# Varying a nanobody against a RelE/ParE family toxin

The target is a bacterial toxin of the RelE/ParE family, part of a type II toxin-antitoxin system. The binding site combines a strand near its N terminus with a helical surface bearing both hydrophobic and acidic side chains.

Target sequence: MTHTVRFTPEALNQLDELEAHIAGVGSPTVAARYVDSIVDYCENLWTFPHRGTRRDDLRPGLRTLGYRRRVTILFEVSDDTVNIIGVFYGGQDYEAALRDDDE

Starting nanobody (VHH) sequence: QWQLVESGGGLVQAGGSLRLSCTASGRAAFRNTMGWYRQTAGNEREWVAYITSNGETDYADSVKGRFTISRDNAKNTVYLQMNSLKPEDTAVYYCAAALVRGRSLHNATLYFSWGQGTPVTVSS

Here is the predicted structure of the unmutated complex.
Amino acid sequence: MTHTVRFTPEALNQLDELEAHIAGVGSPTVAARYVDSIVDYCENLWTFPHRGTRRDDLRPGLRTLGYRRRVTILFEVSDDTVNIIGVFYGGQDYEAALRDDDE
Amino acid sequence: QWQLVESGGGLVQAGGSLRLSCTASGRAAFRNTMGWYRQTAGNEREWVAYITSNGETDYADSVKGRFTISRDNAKNTVYLQMNSLKPEDTAVYYCAAALVRGRSLHNATLYFSWGQGTPVTVSS
């Protein structure tokens, strides 16, 4: 039974970068609220951990999920934990980023 | 990728008090769940307490009523107020951080950032 959502260090760096980007073109308050909404959305995966699109072709166990048409969330489910392994914004190429991790 | 620095450990008589601090460096530390763990020689780390970003707290049964965890987000610092200390509280105390949500936040494997530890000795 899944009951915990955990963000990897890589996903945290991506959230920090996104927040800095939005703050730079808008306001820190808008940026923080947007990032908080992504974190809150990821938290809901705890209740429905098998939603999203399976992408075992990219990485065994990988699932992807869109948020507000601009965010792609990469996650996997292990034991009682949903692991958020990536948060990609806009046109970022998450498939290329996964290939770089294989180095 | 937070660096965590603990302070406030030392030697204290049984029945006494200490206040531990853990300061986080790095961006967005205020979103983290912060926890305290302790370890005695030859044993695994034992969970002591955690505090979520929203200020929700939980404690190990062995410290309930004696220890209080709190946080000051403006300083990126979490505190552990330890009262009514017992010799059994003697340990190295570590702070830990992760962006986690849900239940079972006491599980040490959820935390990716750890301090170097601050030793606490409670003499009888």

Numbering runs sequentially along each chain, without an antibody scheme. Every structure and every effect on binding described here is computed, not measured.

At the start, the binder's CDR3 loop follows the strand, with Leu99 and Arg101 pairing their backbones with target Phe7 and Val5. In CDR1, Arg31 forms salt bridges with target Glu19 and Asp36, while binder Trp2 and Phe112 rest against target Leu12. This design is the first running best.

## R27H/V100A

In the model, R27H/V100A renders the binder far less sticky toward the target. Beforehand, binder Arg27 grazes target Asp16 and binder Val100 lies against target Arg6. The mutant cannot be placed reliably on the toxin, and the effects of its two changes cannot be separated. Neither is kept.

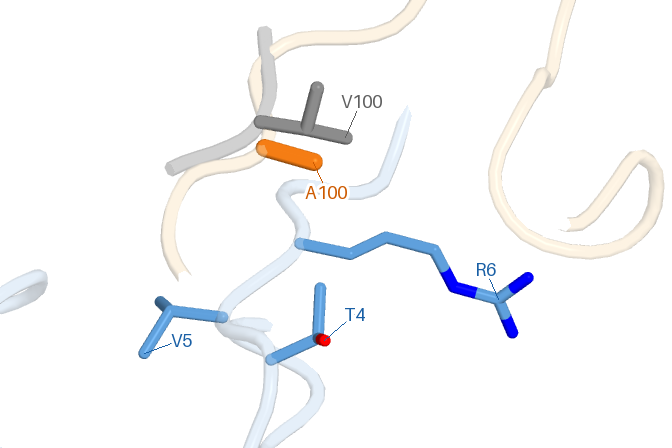
V100A near target Thr4, Val5 and Arg6, with the old side chain gray, the new one orange and target residues blue. The close-ups each come from a single predicted structure, whose polar contacts are dashed; some don't hold up in repeat predictions, and the text doesn't count them.

## R101V

Think of R101V as a large downgrade to the starting design's predicted binding. Besides its backbone pairing, binder Arg101 leans on target Glu43. Valine is shorter and uncharged, but without a dependable model of this mutant, the cause stays open. The starting design stands.

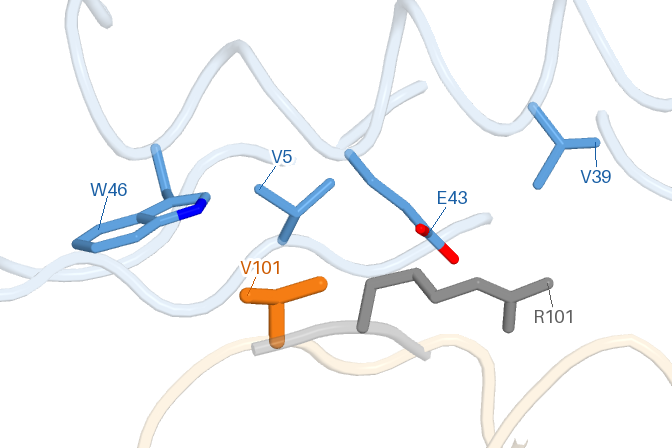
R101V beside target Val5, Val39, Glu43 and Trp46.

## F30R

Following F30R, the complex is predicted to be more stable. Phe30 in CDR1 has no lasting contact, whereas arginine forms a salt bridge with target Asp36, plausibly putting an idle position to use on an acidic surface. Binder Arg27 also settles against target Glu19 and Ala20, and binder Phe112 trades target Leu12 for Arg6. This mutant becomes the running best.

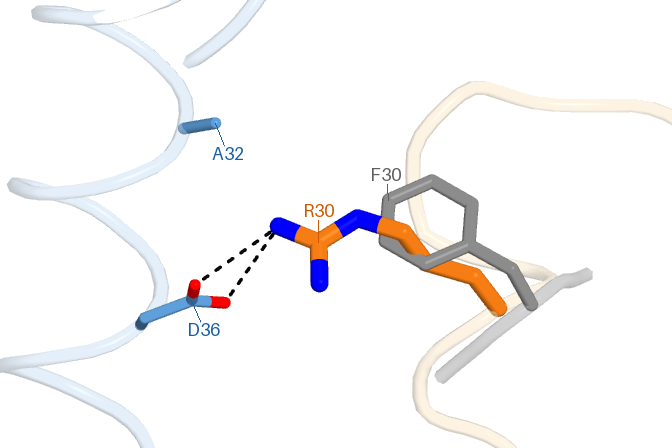
F30R beside target Ala32 and Asp36.

## R27G/G102V

Here is the call for R27G/G102V: predicted binding is sharply down. Glycine removes the binder side chain lying against target Glu19 and Ala20, while valine may restrict CDR3 where Gly102 skims target His3. Either could matter, but no trustworthy bound structure emerges. Both changes are dropped.

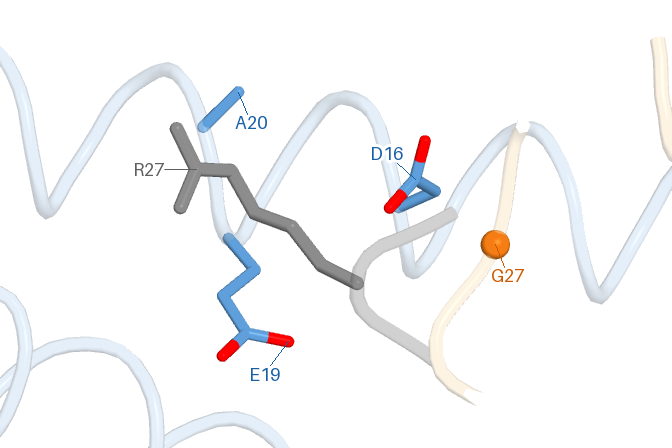
R27G laid onto the earlier design's pose, near target Asp16, Glu19 and Ala20.

## L99Y

The computed verdict on L99Y is strongly destabilizing for binding. Like binder Leu99, tyrosine pairs with the backbone of target Phe7 and touches target Phe7, Leu12 and Val39. Only binder Arg27's contact with target Ala20 disappears, so the contacts explain little. A larger ring with a polar tip may fit this hydrophobic patch poorly. Leucine stays.

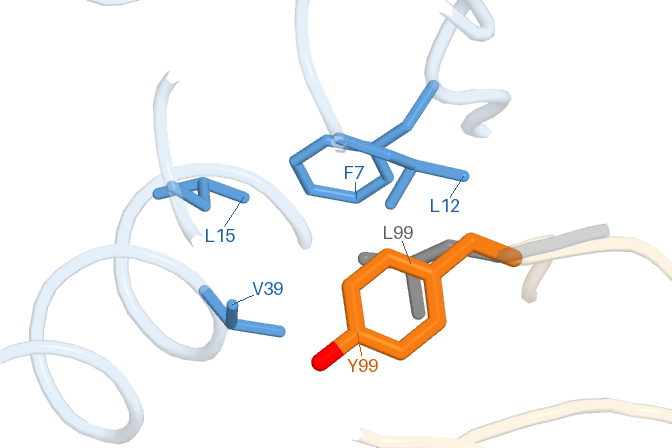
L99Y among target Phe7, Leu12, Leu15 and Val39.

## L105E

L105E is predicted to render the binder much less sticky. Leu105 in CDR3 has no steady partner on the target, and the mutant's placement is uncertain, so contacts offer no explanation. The added negative charge might disturb the loop or be repelled by the acidic toxin. The change is discarded.

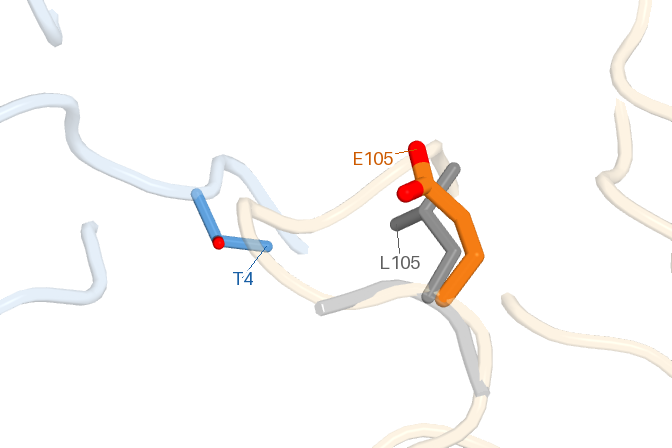
L105E laid onto the earlier design's pose, near target Thr4.

## R30W

Think of R30W as a downgrade to modelled binding. Tryptophan still touches target Asp36 but cannot form arginine's salt bridge, suggesting that charge matters more than bulk here. Binder Phe112 regains target Leu12, while CDR3 loses contacts with target Thr4 and Arg6. The running best keeps Arg30.

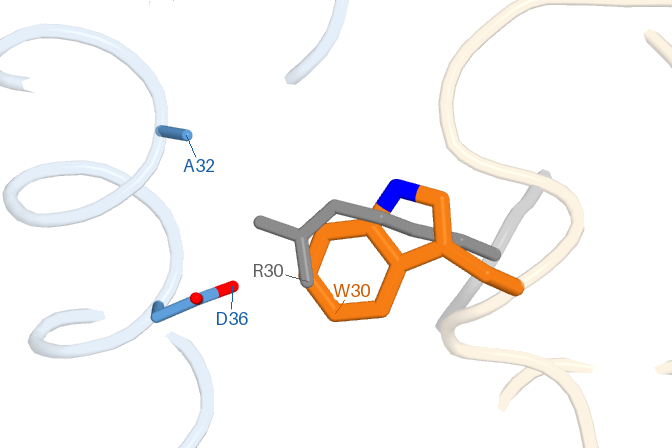
R30W beside target Ala32 and Asp36.

## R101V on the F30R background

Following R101V, now made with binder Arg30 present, the modelled complex is more stable. Valine gives up the salt bridge that Arg101 makes with target Glu43 in this background, yet still touches that residue and pairs with target Val5. Binder Arg30 gains a salt bridge to target Glu19 and a hydrogen bond to the backbone of target Ala32, while binder Arg31 leaves target Glu19 and Val35.

Valine generally suits strands, but that alone cannot explain why the same change fares so badly in the starting design. Its effect appears to depend on CDR1. The running best is now F30R/R101V.

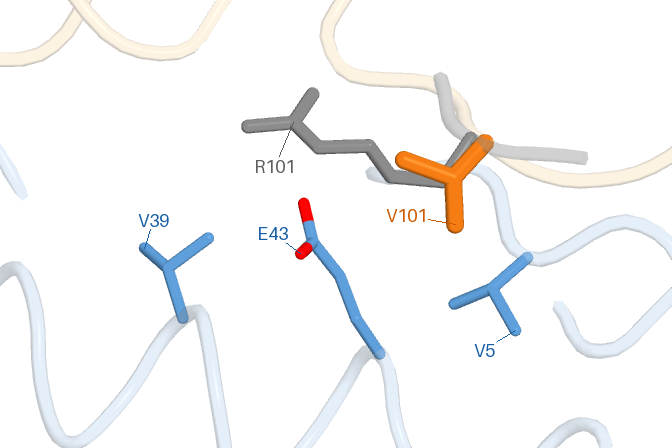
R101V beside target Val5, Val39 and Glu43.

## R30S

The call for R30S is that computed binding is far down. Serine makes no lasting contact, forfeiting the salt bridges to target Glu19 and Asp36, presumably for lack of reach and charge. Binder Arg27 and Ala28 also lose backbone hydrogen bonds to target Asp16. Arginine is retained.

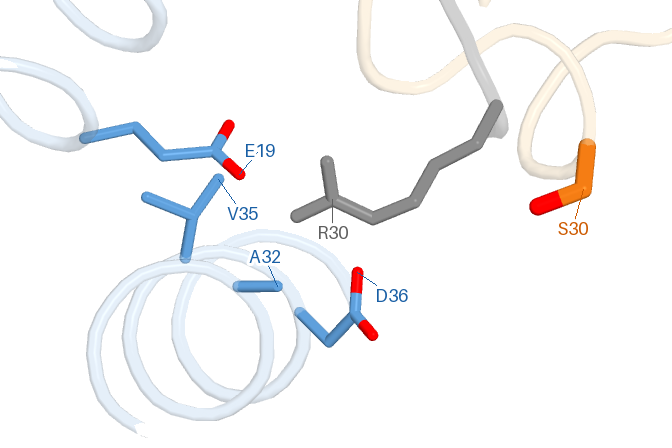
R30S near target Glu19, Ala32, Val35 and Asp36.

## R31V/G102R

For R31V/G102R, the predicted verdict is heavily destabilizing. In the running best, Arg31 forms salt bridges with target Asp36, Asp40 and Glu43, and Gly102 brushes target His3 and Thr4. Valine cannot supply those bridges, though with no reliable structure, the new arginine in CDR3 may share the blame. Neither change carries forward.

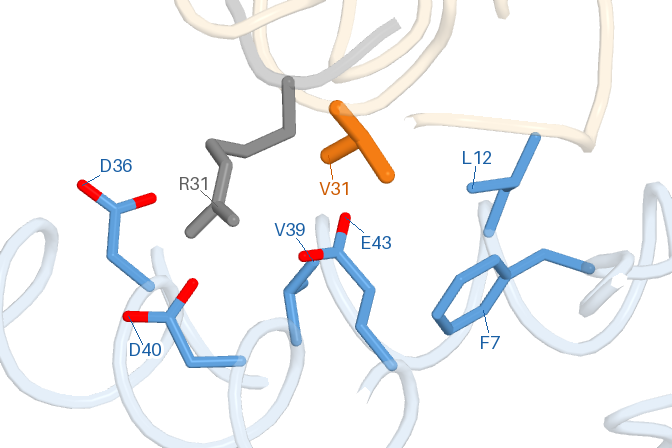
R31V with target residues including Asp36, Val39, Asp40 and Glu43.

## E56D

In the model, E56D leaves the binder about as sticky as before. Neither glutamate nor the shorter aspartate at this CDR2 position holds a target contact, and the charge is preserved, which fits a neutral result. The running best keeps Glu56.

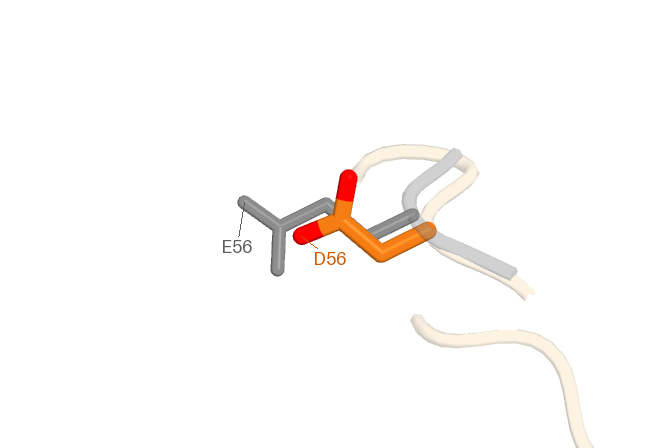
E56D, with no target residue close enough to draw.

## T109Q

Think of T109Q as roughly neutral for predicted binding. Threonine and glutamine, both polar and uncharged, only graze target Arg6 from this CDR3 position, so little seems to be at stake. The change is not adopted.

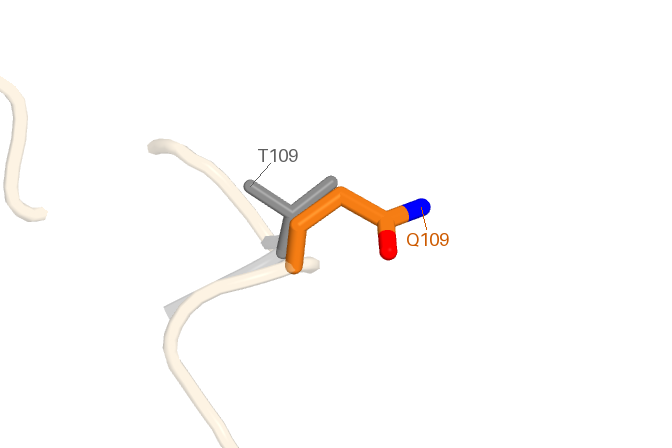
T109Q, with no target residue close enough to draw.

## R31Y

Following R31Y, the complex is expected to be much less stable. Tyrosine lies against target Val35, Asp36 and Val39 and hydrogen-bonds to that aspartate, but the salt bridges to target Asp36, Asp40 and Glu43 vanish. Binder Arg27 and Arg30 lose contacts too. A neutral ring apparently cannot replace a positive charge in this acidic cluster, and arginine stays.

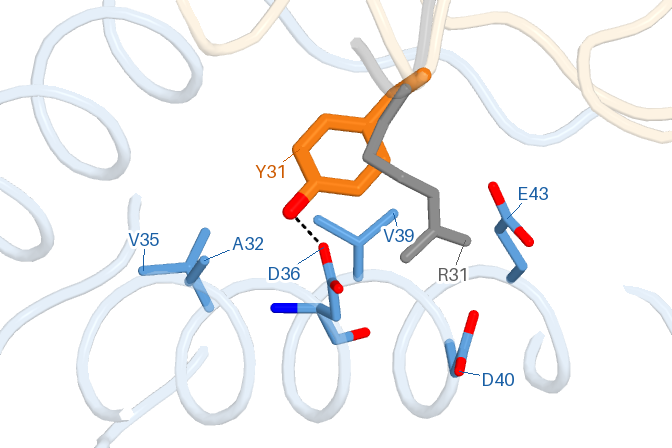
R31Y near target Val35, Asp36, Val39, Asp40 and Glu43.

## A28V/L99N

Here is the call for A28V/L99N: modelled binding is steeply down. Beforehand, binder Ala28 makes a backbone hydrogen bond to target Asp16, and binder Leu99 nestles among target Phe7, Leu12 and Val39. Burying polar asparagine there could be costly, but this pair isolates neither change and yields no dependable structure. The running best is unchanged.

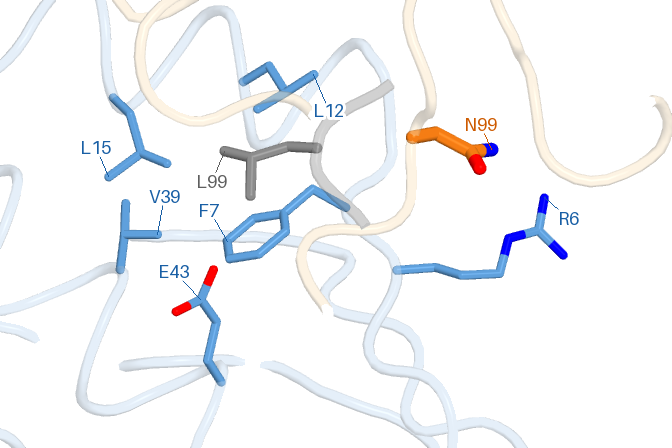
L99N with target residues including Phe7, Leu12, Leu15 and Val39.

## G26H/L110W

The computed verdict on G26H/L110W is severely destabilizing. Binder Gly26 lightly touches target Asp16, as binder Leu110 does target Thr4 and Arg6. Both replacements add bulk and might crowd the interface, although the mutant's placement is too uncertain to tell. Both are set aside.

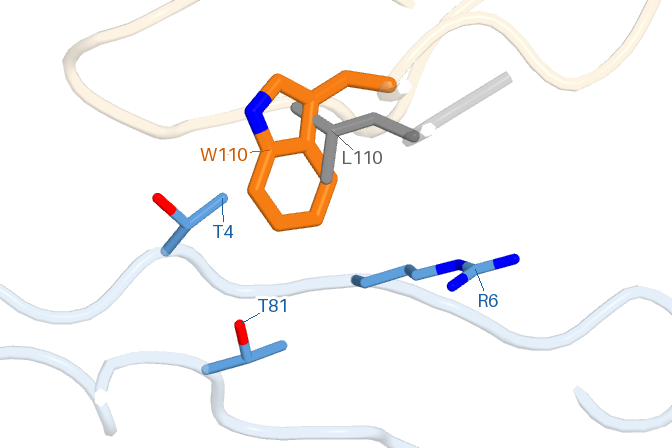
L110W near target Thr4, Arg6 and Thr81.

## R103K/L110V

R103K/L110V is predicted to render the binder far less sticky. Binder Arg103 has a backbone hydrogen bond to target Thr4 and a salt bridge with target Asp80. Lysine keeps the charge with a different geometry, while valine shortens the side chain skimming target Thr4 and Arg6. No convincing complex shows which matters, and neither is kept.

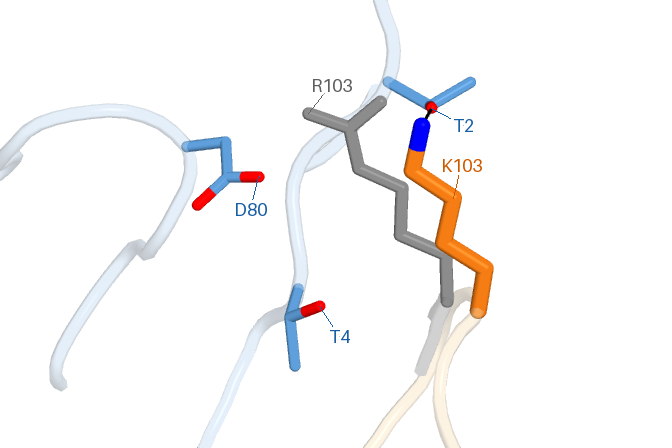
R103K near target Thr2, Thr4 and Asp80.

## A28V/E56D

Think of A28V/E56D as an upgrade to predicted binding. Where binder Ala28 offers a backbone hydrogen bond to target Asp16, valine instead reaches the hydrophobic target residues Leu12 and Leu15. Binder Arg27 swaps its backbone bond to target Asp16 for a salt bridge, and binder Leu99 loses touch with target Leu12.

Binder Asp56 has no steady contact, and E56D alone is neutral on the same background, so valine probably supplies the gain. Both changes enter the running best.

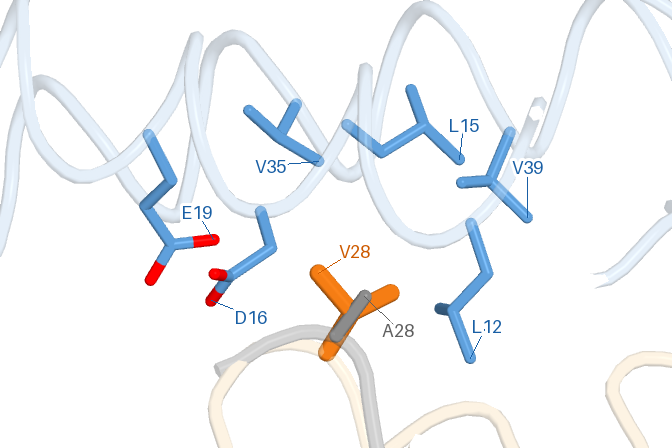
A28V with target residues including Leu12, Leu15 and Asp16.

## R31Y with A28V/E56D in place

Following R31Y in this background, the computed complex is again far less stable. This time tyrosine holds no lasting contact in place of arginine's salt bridges, and binder Val28 slips off target Leu12. The repeat supports a need for positive charge here, and the binder keeps Arg31.

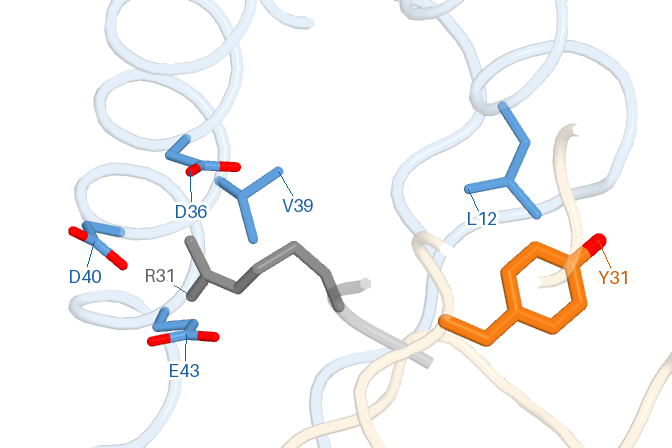
R31Y near target Leu12, Asp36, Val39, Asp40 and Glu43.

## V28I/A98T

For V28I/A98T, the predicted verdict is strongly destabilizing. Isoleucine keeps target Leu15 and gains a backbone hydrogen bond to target Asp16, but loses target Leu12. Binder Arg27 also gives up its salt bridge. Position 98 in CDR3 has no steady contact either way. Extra bulk may displace CDR1, or threonine may act indirectly. Neither change is kept.

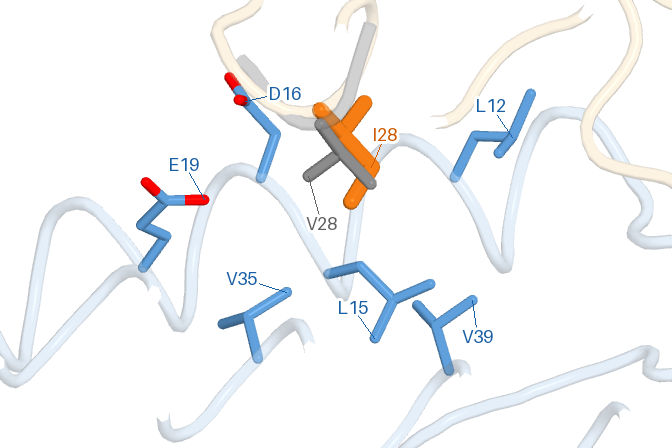
V28I with target residues including Leu12, Leu15, Asp16 and Glu19.

## A28V/F30R/E56D/R101V

The best design overall carries these four changes and is predicted to bind far better than the start, with a confidently modelled interface.

Final sequence: QWQLVESGGGLVQAGGSLRLSCTASGRVARRNTMGWYRQTAGNEREWVAYITSNGDTDYADSVKGRFTISRDNAKNTVYLQMNSLKPEDTAVYYCAAALVVGRSLHNATLYFSWGQGTPVTVSS

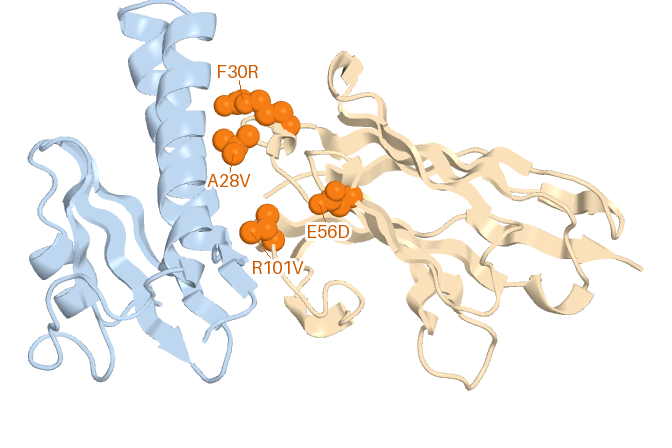
The final complex, with the target pale blue, the binder pale orange and side chains that differ from the start as orange spheres.

## What this target wants from a binder

The predictions favor a positively charged CDR1 against the acidic helices: Arg27 for target Asp16, Arg30 for target Glu19 and Asp36, and Arg31 for target Asp36, Asp40 and Glu43. For the neighboring hydrophobic patch, they favor aliphatic side chains of fitting size, with binder Val28 on target Leu12 and Leu15 and binder Leu99 on target Phe7. Binder Trp2 and Phe112, never varied, add aromatic cover over target Leu12.

Along the strand, the favored CDR3 pairs its backbone at positions 99 and 101 with target Phe7 and Val5, supported by binder Val100, Arg103 and Leu110. Valine at binder position 101 is favored only once Arg30 is present.

In the binder, the predictions argue against removing the charge at 30 or 31, putting tyrosine at 99 or introducing glutamate at 105. Paired changes involving Gly26, Arg27, Ala98, Leu99, Val100, Gly102, Arg103 or Leu110 also fare poorly, so these positions call for caution, though those pairs do not reveal each change's share.